Student: Which surface of the Sphingomonas toxin CcdB does this nanobody cover?

The target is: MARFDVHLMPSGDLALDCQSDQLEYLASRFTVPLVPEDEIASRIAVLHPTFEVSGERLVMATHLSGAVPARVLGTAIASLKAHEYEIQRALDTLTGY

The starting nanobody is: QVQLQESGGGLVQAGGSLRLSCTTSGFTFSDYNLSWFRQAPGEEREFVGAINRTVRAAYYADSVKGRFTISRDNAKNTFYLQMNSLKTEDTAVYYCAAVRRNYRTGGVYDYWGQGTQVTVSS

The two are predicted to dock like this:
């Protein structure tokens, strides 16, 4: 389990793990949903970057971020580590930094 | 009108295999994640596994991981559960469900089939 791993949830939805690796001991992970482009009604470019995951274009739905229990995150299916600066910029936009 | 119909249940000996089918109608696969649940007599309904609507990756409960495989055939509007290495504790009524987007807690809508009985004998 590493920061910026993409996990499948029990609902079948995808979660981008945005929590610091130094906080891996916590029972929860801070995650952001990854969704198909047509599921975002009002896309804001910096807040909602688009990434390719397993050949599909998915949008980081930063406004829907939240905590999930660490135990429900399945095996990582991809990593978005290469996009860490775009992800951090989106999170900073959400929080006002 | 959303409808789900399971088939393929039956009696099988421990160590055997069985493939369940869930035929769907009244919705587009791209709008829902599909899942399998099961319920043994006197127990609560238990999550078995789900498959993502877009990337087709599947999530499994620990009790079935490595033995069960979920797949879908969009052309046939059919969702499958391949069950291998069956155990007596797998005996249950199996349900397919269409799960609307649920990013953290409870989904907005759940659609369920009627269920199909799987009985694993020793």
């Amino acid at each position: 389990m590493a920061r910026f791993d993409v996990h499948l949830m029990p609902s079948g939805d995808l979660a981008l793990d945005c929590q610091s690796d130094q906080l891996e001991y916590l029972a929860s992970r801070f995650t952001v949903p990854l969704v198909p482009e047509d599921e975002i009604a009002s896309r804001i470019a910096v807040l909602h970057p688009t990434f390719e995951v397993s050949g599909e274009r998915l949008v980081m739905a930063t406004h829907l971020s939240g905590a999930v229990p660490a135990r429900v995150l399945g095996t990582a299916i991809a990593s978005l580590k290469a996009h860490e600066y775009e992800i951090q910029r989106a999170l900073d936009t959400l929080t006002g930094y | 009108q959303v409808q789900l119909q399971e088939s393929g249940g039956g009696l099988v000996q421990a160590g055997g295999s069985l493939r369940l089918s869930c035929t769907t109608s009244g919705f587009t696969f791209s709008d829902y994640n599909l899942s399998w649940f099961r319920q043994a007599p006197g127990e609560e309904r238990e999550f078995v596994g789900a498959i993502n609507r877009t990337v087709r990756a599947a999530y499994y409960a620990d009790s079935v991981k490595g033995r069960f495989t979920i797949s879908r055939d969009n052309a046939k509007n059919t969702f499958y559960l391949q069950m291998n290495s069956l155990k007596t504790e797998d005996t249950a009524v199996y349900y397919c469900a269409a799960v609307r987007r649920n990013y953290r807690t409870g989904g907005v809508y759940d659609y369920w089939g009627q269920g199909t009985q799987v009985t694993v004998s020793s």

Tutor: It covers the target's Pro10 to Asp13 turn and nearby strands, with Leu8, Leu14 and Ile77 on one side and Pro33 and Val68 on the other. Numbering runs sequentially along each chain, without an antibody scheme. All structures and effects on binding here are computed predictions, not measurements.

Student: The opening round changes binder Arg104 to Tyr, in CDR3. What happens?

Tutor: Arginine hydrogen bonds to the target backbone at Leu64 and Ser65 and touches Gly66. The calculation favors tyrosine, which enters the running best. It lies against target Met9, Ala15, Pro33 and Val68, and hydrogen bonds to Thr31 and, through its backbone, Asp13. A ring probably suits this largely nonpolar patch.

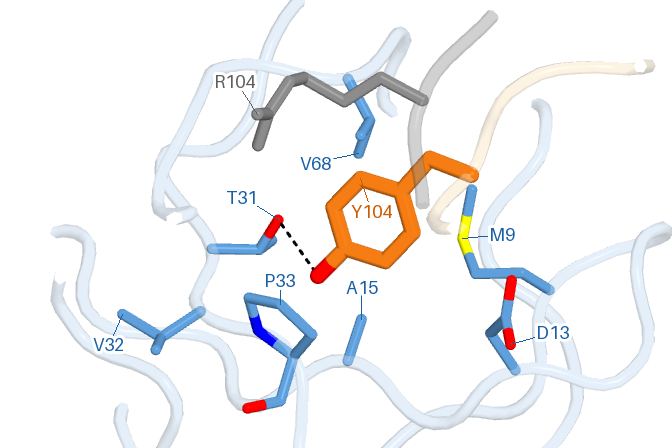
Arg104 to Tyr, with the old side chain gray, the new one orange, and target residues including Met9, Thr31 and Pro33 blue. Only one of the repeated predictions is pictured each time, with dashes for its possible hydrogen bonds; a bond that most other predictions lack is treated as absent in the text.

Student: What about binder Asn33 to Gln with Ala57 to Val?

Tutor: Asn33, in CDR1, hydrogen bonds to target Asp13 and the Ser11 backbone; Ala57, in CDR2, rests against target Leu8 and Ile77. The pair is strongly disfavored, and no reliable binding arrangement emerges. Either larger side chain might crowd its site.

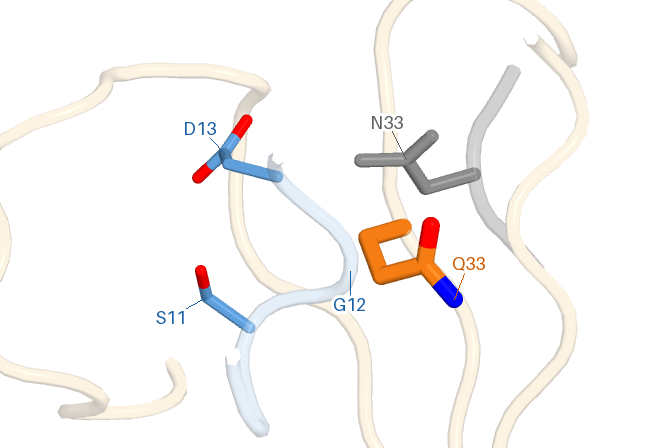
Asn33 to Gln beside target Ser11, Gly12 and Asp13.

Student: And binder Ala57 to Trp alone?

Tutor: Replacing the methyl that meets target Leu8 and Ile77 is expected to hurt badly. The nanobody cannot be placed with confidence, perhaps because the indole has no room.

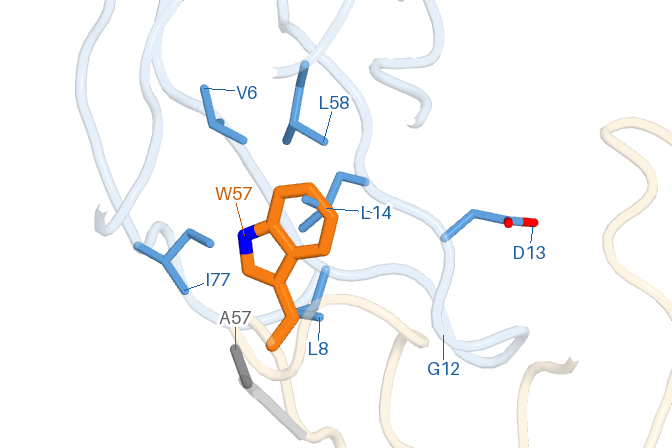
Ala57 to Trp near target Leu8, Leu14 and Ile77.

Student: How does binder Ala57 to Ile fare against those same two residues?

Tutor: It is heavily disfavored. Isoleucine still touches both, but binder Tyr59 loses its hydrogen bond to the target's Val72 backbone, and a salt bridge to target Asp13 passes from binder Arg53 to Arg101. The added bulk may displace CDR2.

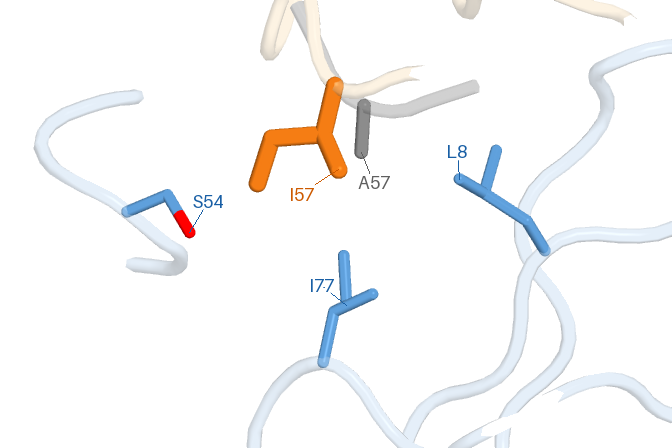
Ala57 to Ile with target Leu8, Ser54 and Ile77.

Student: Suppose we change binder Tyr104 to Leu?

Tutor: Tyrosine covers the patch around target Thr31 and Pro33. The calculation sees little difference, so tyrosine stays. Leucine meets target Thr31, Pro33, Ser65 and Gly66 without hydrogen bonds, suggesting that nonpolar contact can suffice here.

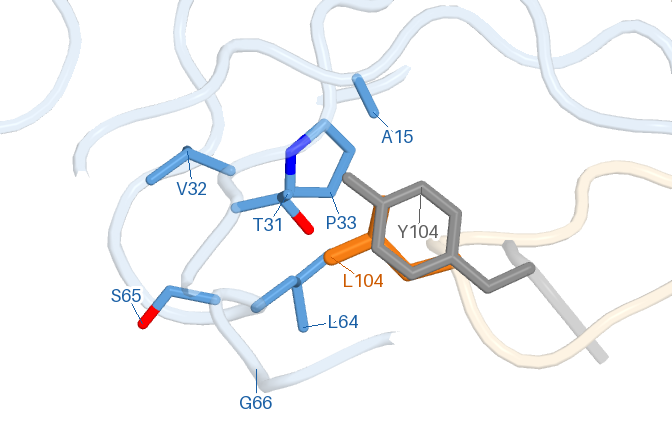
Tyr104 to Leu among target Thr31, Pro33, Ser65 and Gly66.

Student: What does binder Asn33 to Val do?

Tutor: Asparagine holds the target turn from Ser11 to Asp13. Valine is expected to hurt greatly and leaves the complex uncertain. Its side chain cannot make the amide's hydrogen bonds, a likely cause.

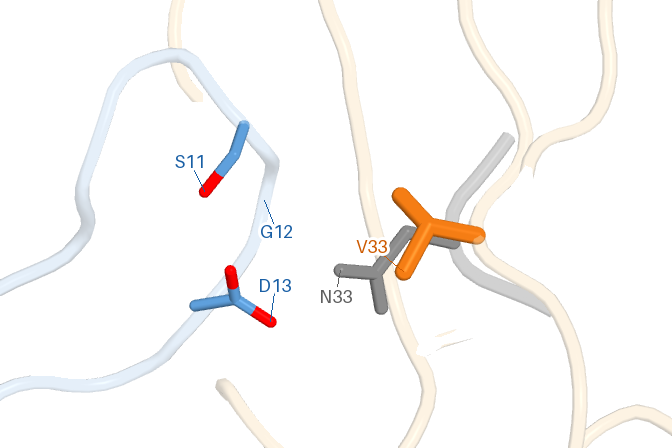
Asn33 to Val at target Ser11, Gly12 and Asp13.

Student: And binder Arg101 to Phe, in CDR3?

Tutor: Arginine leans on target Glu39. This substitution is strongly favored and joins the running best. The ring settles against target Asp13 and Pro33, binder Asn102 gains a backbone hydrogen bond to Asp13, and binder Tyr103 reaches target Met9 and Val68. Binder Arg53 loses its Asp13 salt bridge and Tyr104 leaves Pro33, but CDR3 appears better seated overall.

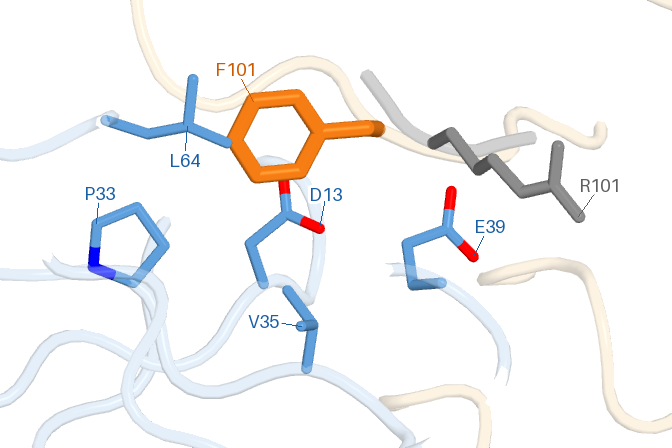
Arg101 to Phe near target Asp13, Pro33 and Glu39.

Student: What comes of pairing binder Ala57 to Ile with Tyr104 to Phe?

Tutor: Alanine touches target Leu8 and Ile77, while tyrosine now contacts Gly66 and Val68 and hydrogen bonds to the Leu64 and Gly66 backbone. The calculation strongly disfavors the pair. Phenylalanine stays on that patch without the bonds, isoleucine misses Leu8, and binder Tyr59 again loses its Val72 bond. Isoleucine's earlier showing alone makes it the likelier culprit.

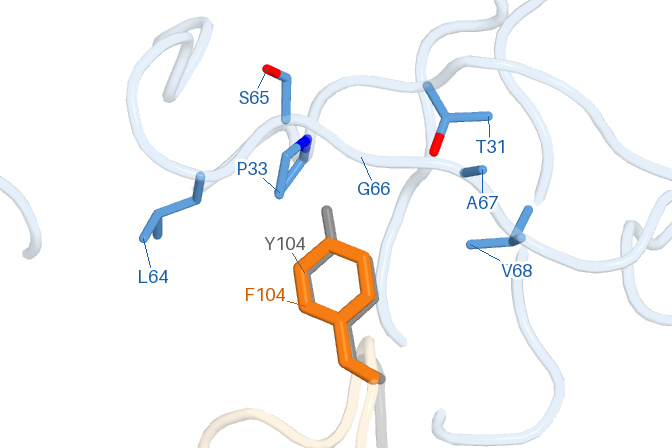
Tyr104 to Phe beside target Leu64, Gly66 and Val68.

Student: How about binder Asn102 to Asp?

Tutor: This CDR3 residue bonds through its backbone to target Asp13. Aspartate is expected to hurt severely. The bond survives, so the contacts offer no explanation, though repulsion between the two carboxylates is plausible.

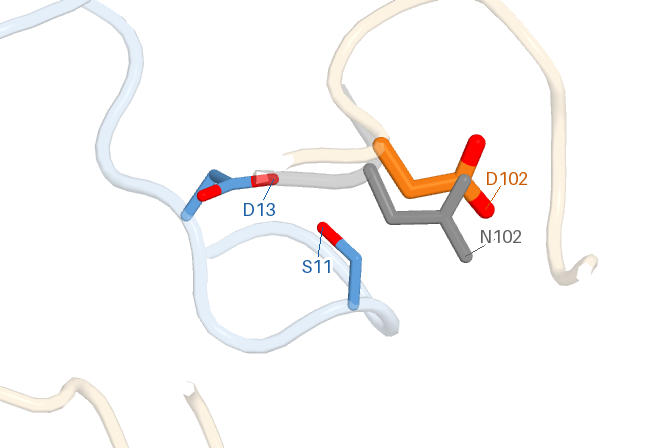
Asn102 to Asp with target Ser11 and Asp13.

Student: And binder Asp31 to Ser, in CDR1?

Tutor: Aspartate sits near another negative charge, target Asp38. The prediction is essentially unchanged, and the running best keeps aspartate. Serine makes no lasting contact, and although binder Tyr104 gains a bond to the target's Ser65 backbone, neither that nor removing the charge seems to matter much.

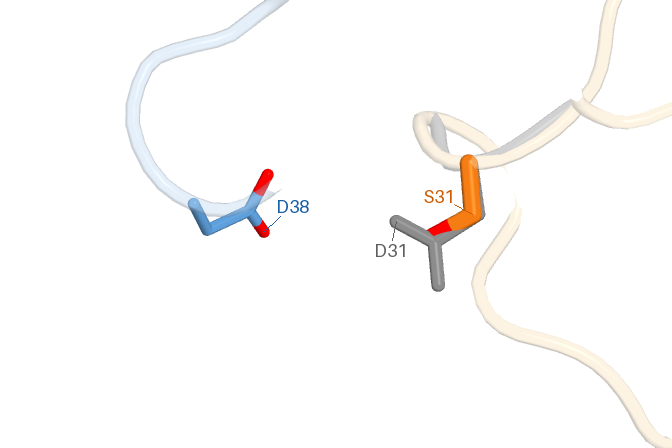
Asp31 to Ser near target Asp38.

Student: What if a round combines binder Tyr104 to Phe and Thr105 to Gly?

Tutor: Tyrosine bonds to the target backbone at Leu64 and Gly66; threonine has no stable partner on the target. Together the substitutions are expected to help, and both are carried forward. Phe104 rests on target Gly66 and Val68, while Gly105 stays out of steady contact. Binder Arg53, Tyr59 and Asn102 add contacts with target Glu39, Val72 and Ser11, respectively. Glycine may let the loop relax, but neither substitution can be credited separately.

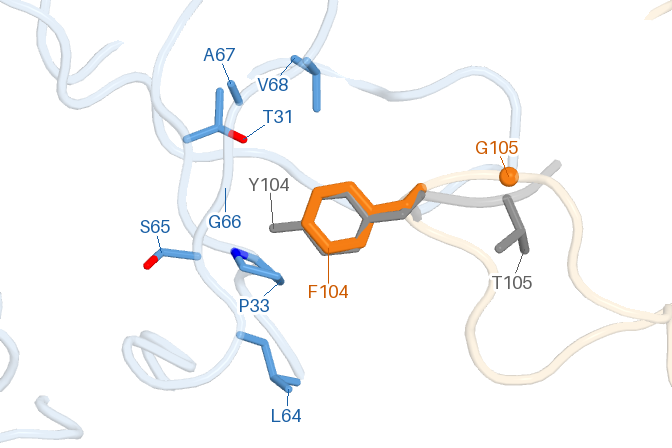
Tyr104 to Phe and Thr105 to Gly near target Leu64, Gly66 and Val68.

Student: What happens with binder Tyr59 to Trp, in CDR2?

Tutor: Tyrosine spans target Leu8, Met9, Pro10, Val72 and Gly74, bonding to the Val72 backbone. Tryptophan is sharply disfavored. It keeps those neighbors but lacks the bond, and binder Ala57 loses Leu8. New contacts elsewhere, including bonds to the target's Pro10 backbone, apparently cannot replace tyrosine's fit.

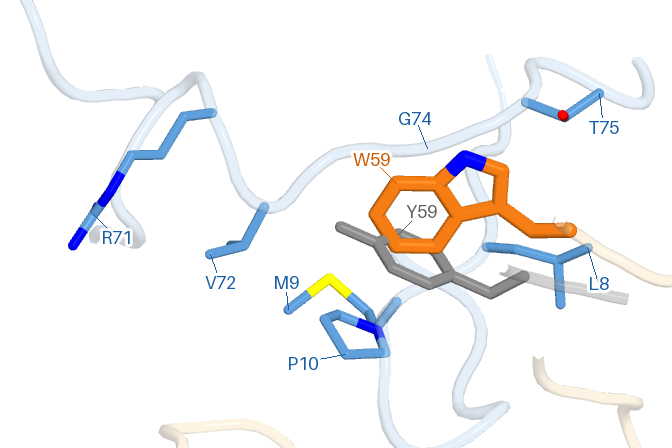
Tyr59 to Trp among target Leu8, Pro10, Val72 and Gly74.

Student: And binder Asn52 to Met with Phe104 to Leu?

Tutor: Asn52, in CDR2, bonds to the target's Gly12 backbone and touches Leu14; Phe104 covers Gly66 and Val68. The calculation disfavors this by a wide margin and finds no dependable placement. Leucine was tolerated at 104 in an earlier design, so I suspect the lost amide, though this round cannot isolate it.

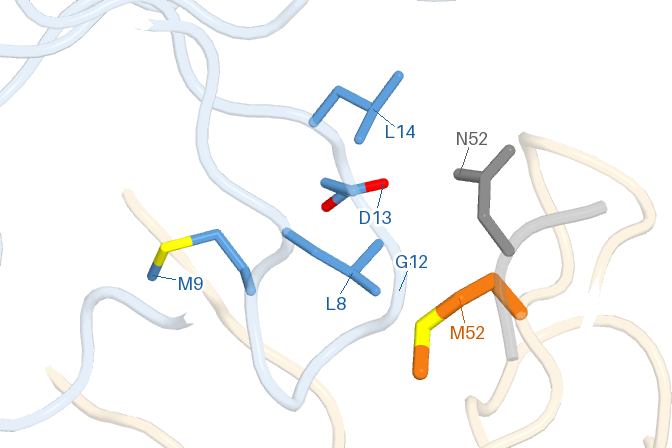
Asn52 to Met beside target Leu8, Gly12 and Leu14.

Student: How do binder Asp31 to Ser and Ala57 to Arg do together?

Tutor: Asp31 now has no persistent contact, and Ala57 still meets target Leu8 and Ile77. The combination is expected to hurt considerably. Serine grazes target Glu39, and arginine retains only Ile77. Binder Tyr59 lets go of Val72 and binder Arg100 loses its Glu39 salt bridge, although Arg53 regains one with Asp13. Since serine alone looked neutral, bulk at 57 is the probable cause.

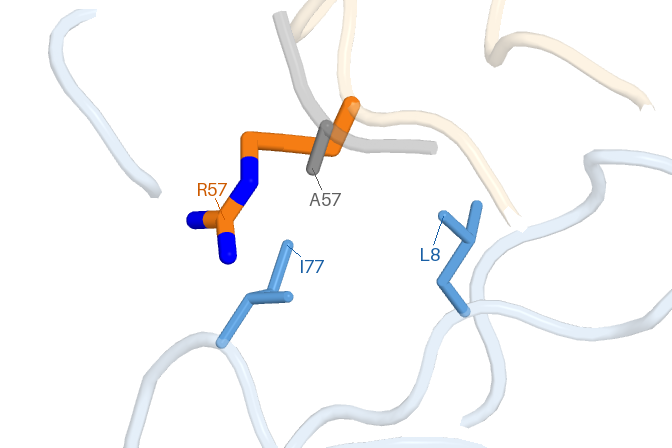
Ala57 to Arg with target Leu8 and Ile77.

Student: What about binder Ala57 to Ser?

Tutor: Against alanine, with its Leu8 and Ile77 contacts, serine comes out about level and is not adopted. It touches only target Leu8, which suggests that small size matters more here than hydrophobicity.

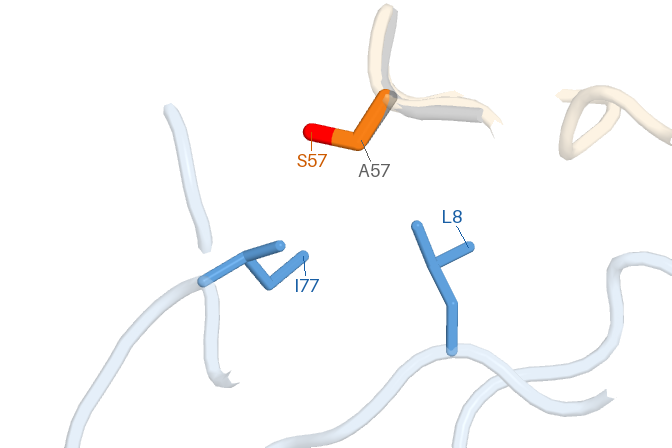
Ala57 to Ser beside target Leu8 and Ile77.

Student: And binder Asn52 to Arg with Phe101 to Ile?

Tutor: Asparagine engages target Gly12 and Leu14, and phenylalanine lies on Asp13 and Pro33. This pair is strongly disfavored, with no trustworthy structure to inspect. Arginine might crowd the turn, or isoleucine might fill the ring's place poorly.

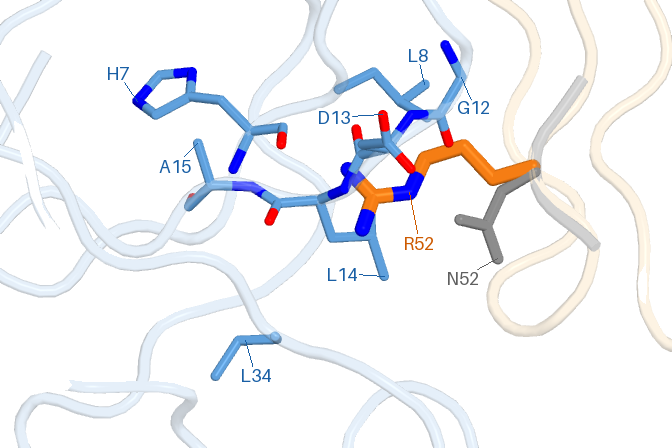
Asn52 to Arg near target Leu8, Gly12 and Leu14.

Student: Which design is best overall?

Tutor: The one carrying Arg101 to Phe, Arg104 to Phe by way of Tyr, and Thr105 to Gly. It is strongly favored over the start, and its interface is predicted with confidence.

Its sequence is: QVQLQESGGGLVQAGGSLRLSCTTSGFTFSDYNLSWFRQAPGEEREFVGAINRTVRAAYYADSVKGRFTISRDNAKNTFYLQMNSLKTEDTAVYYCAAVRFNYFGGGVYDYWGQGTQVTVSS

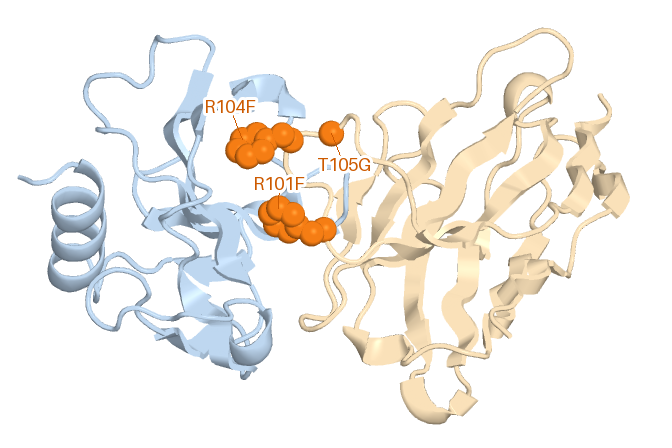
The whole final complex, with the target pale blue, the binder pale orange and side chains differing from the start as orange spheres.

Student: So what does this target want from a binder?

Tutor: The predictions favor short amides at binder 33 and 52, hydrogen bonding to the target turn from Ser11 to Asp13, and tyrosine at 59, reaching the Val72 backbone. In CDR3 they favor phenylalanine at 101, which joins Tyr103 and Phe104 over the target surface from Pro33 to Val68. Position 104 suits an aromatic or nonpolar side chain, with phenylalanine favored alongside glycine at 105. Binder Arg53 and Arg100 pair with target Glu39 in the model, though neither is varied.

They also favor keeping binder 57 as small as alanine or serine, and avoiding tryptophan at 59, aspartate at 102 beside target Asp13, and substitutions that remove the asparagines holding the turn.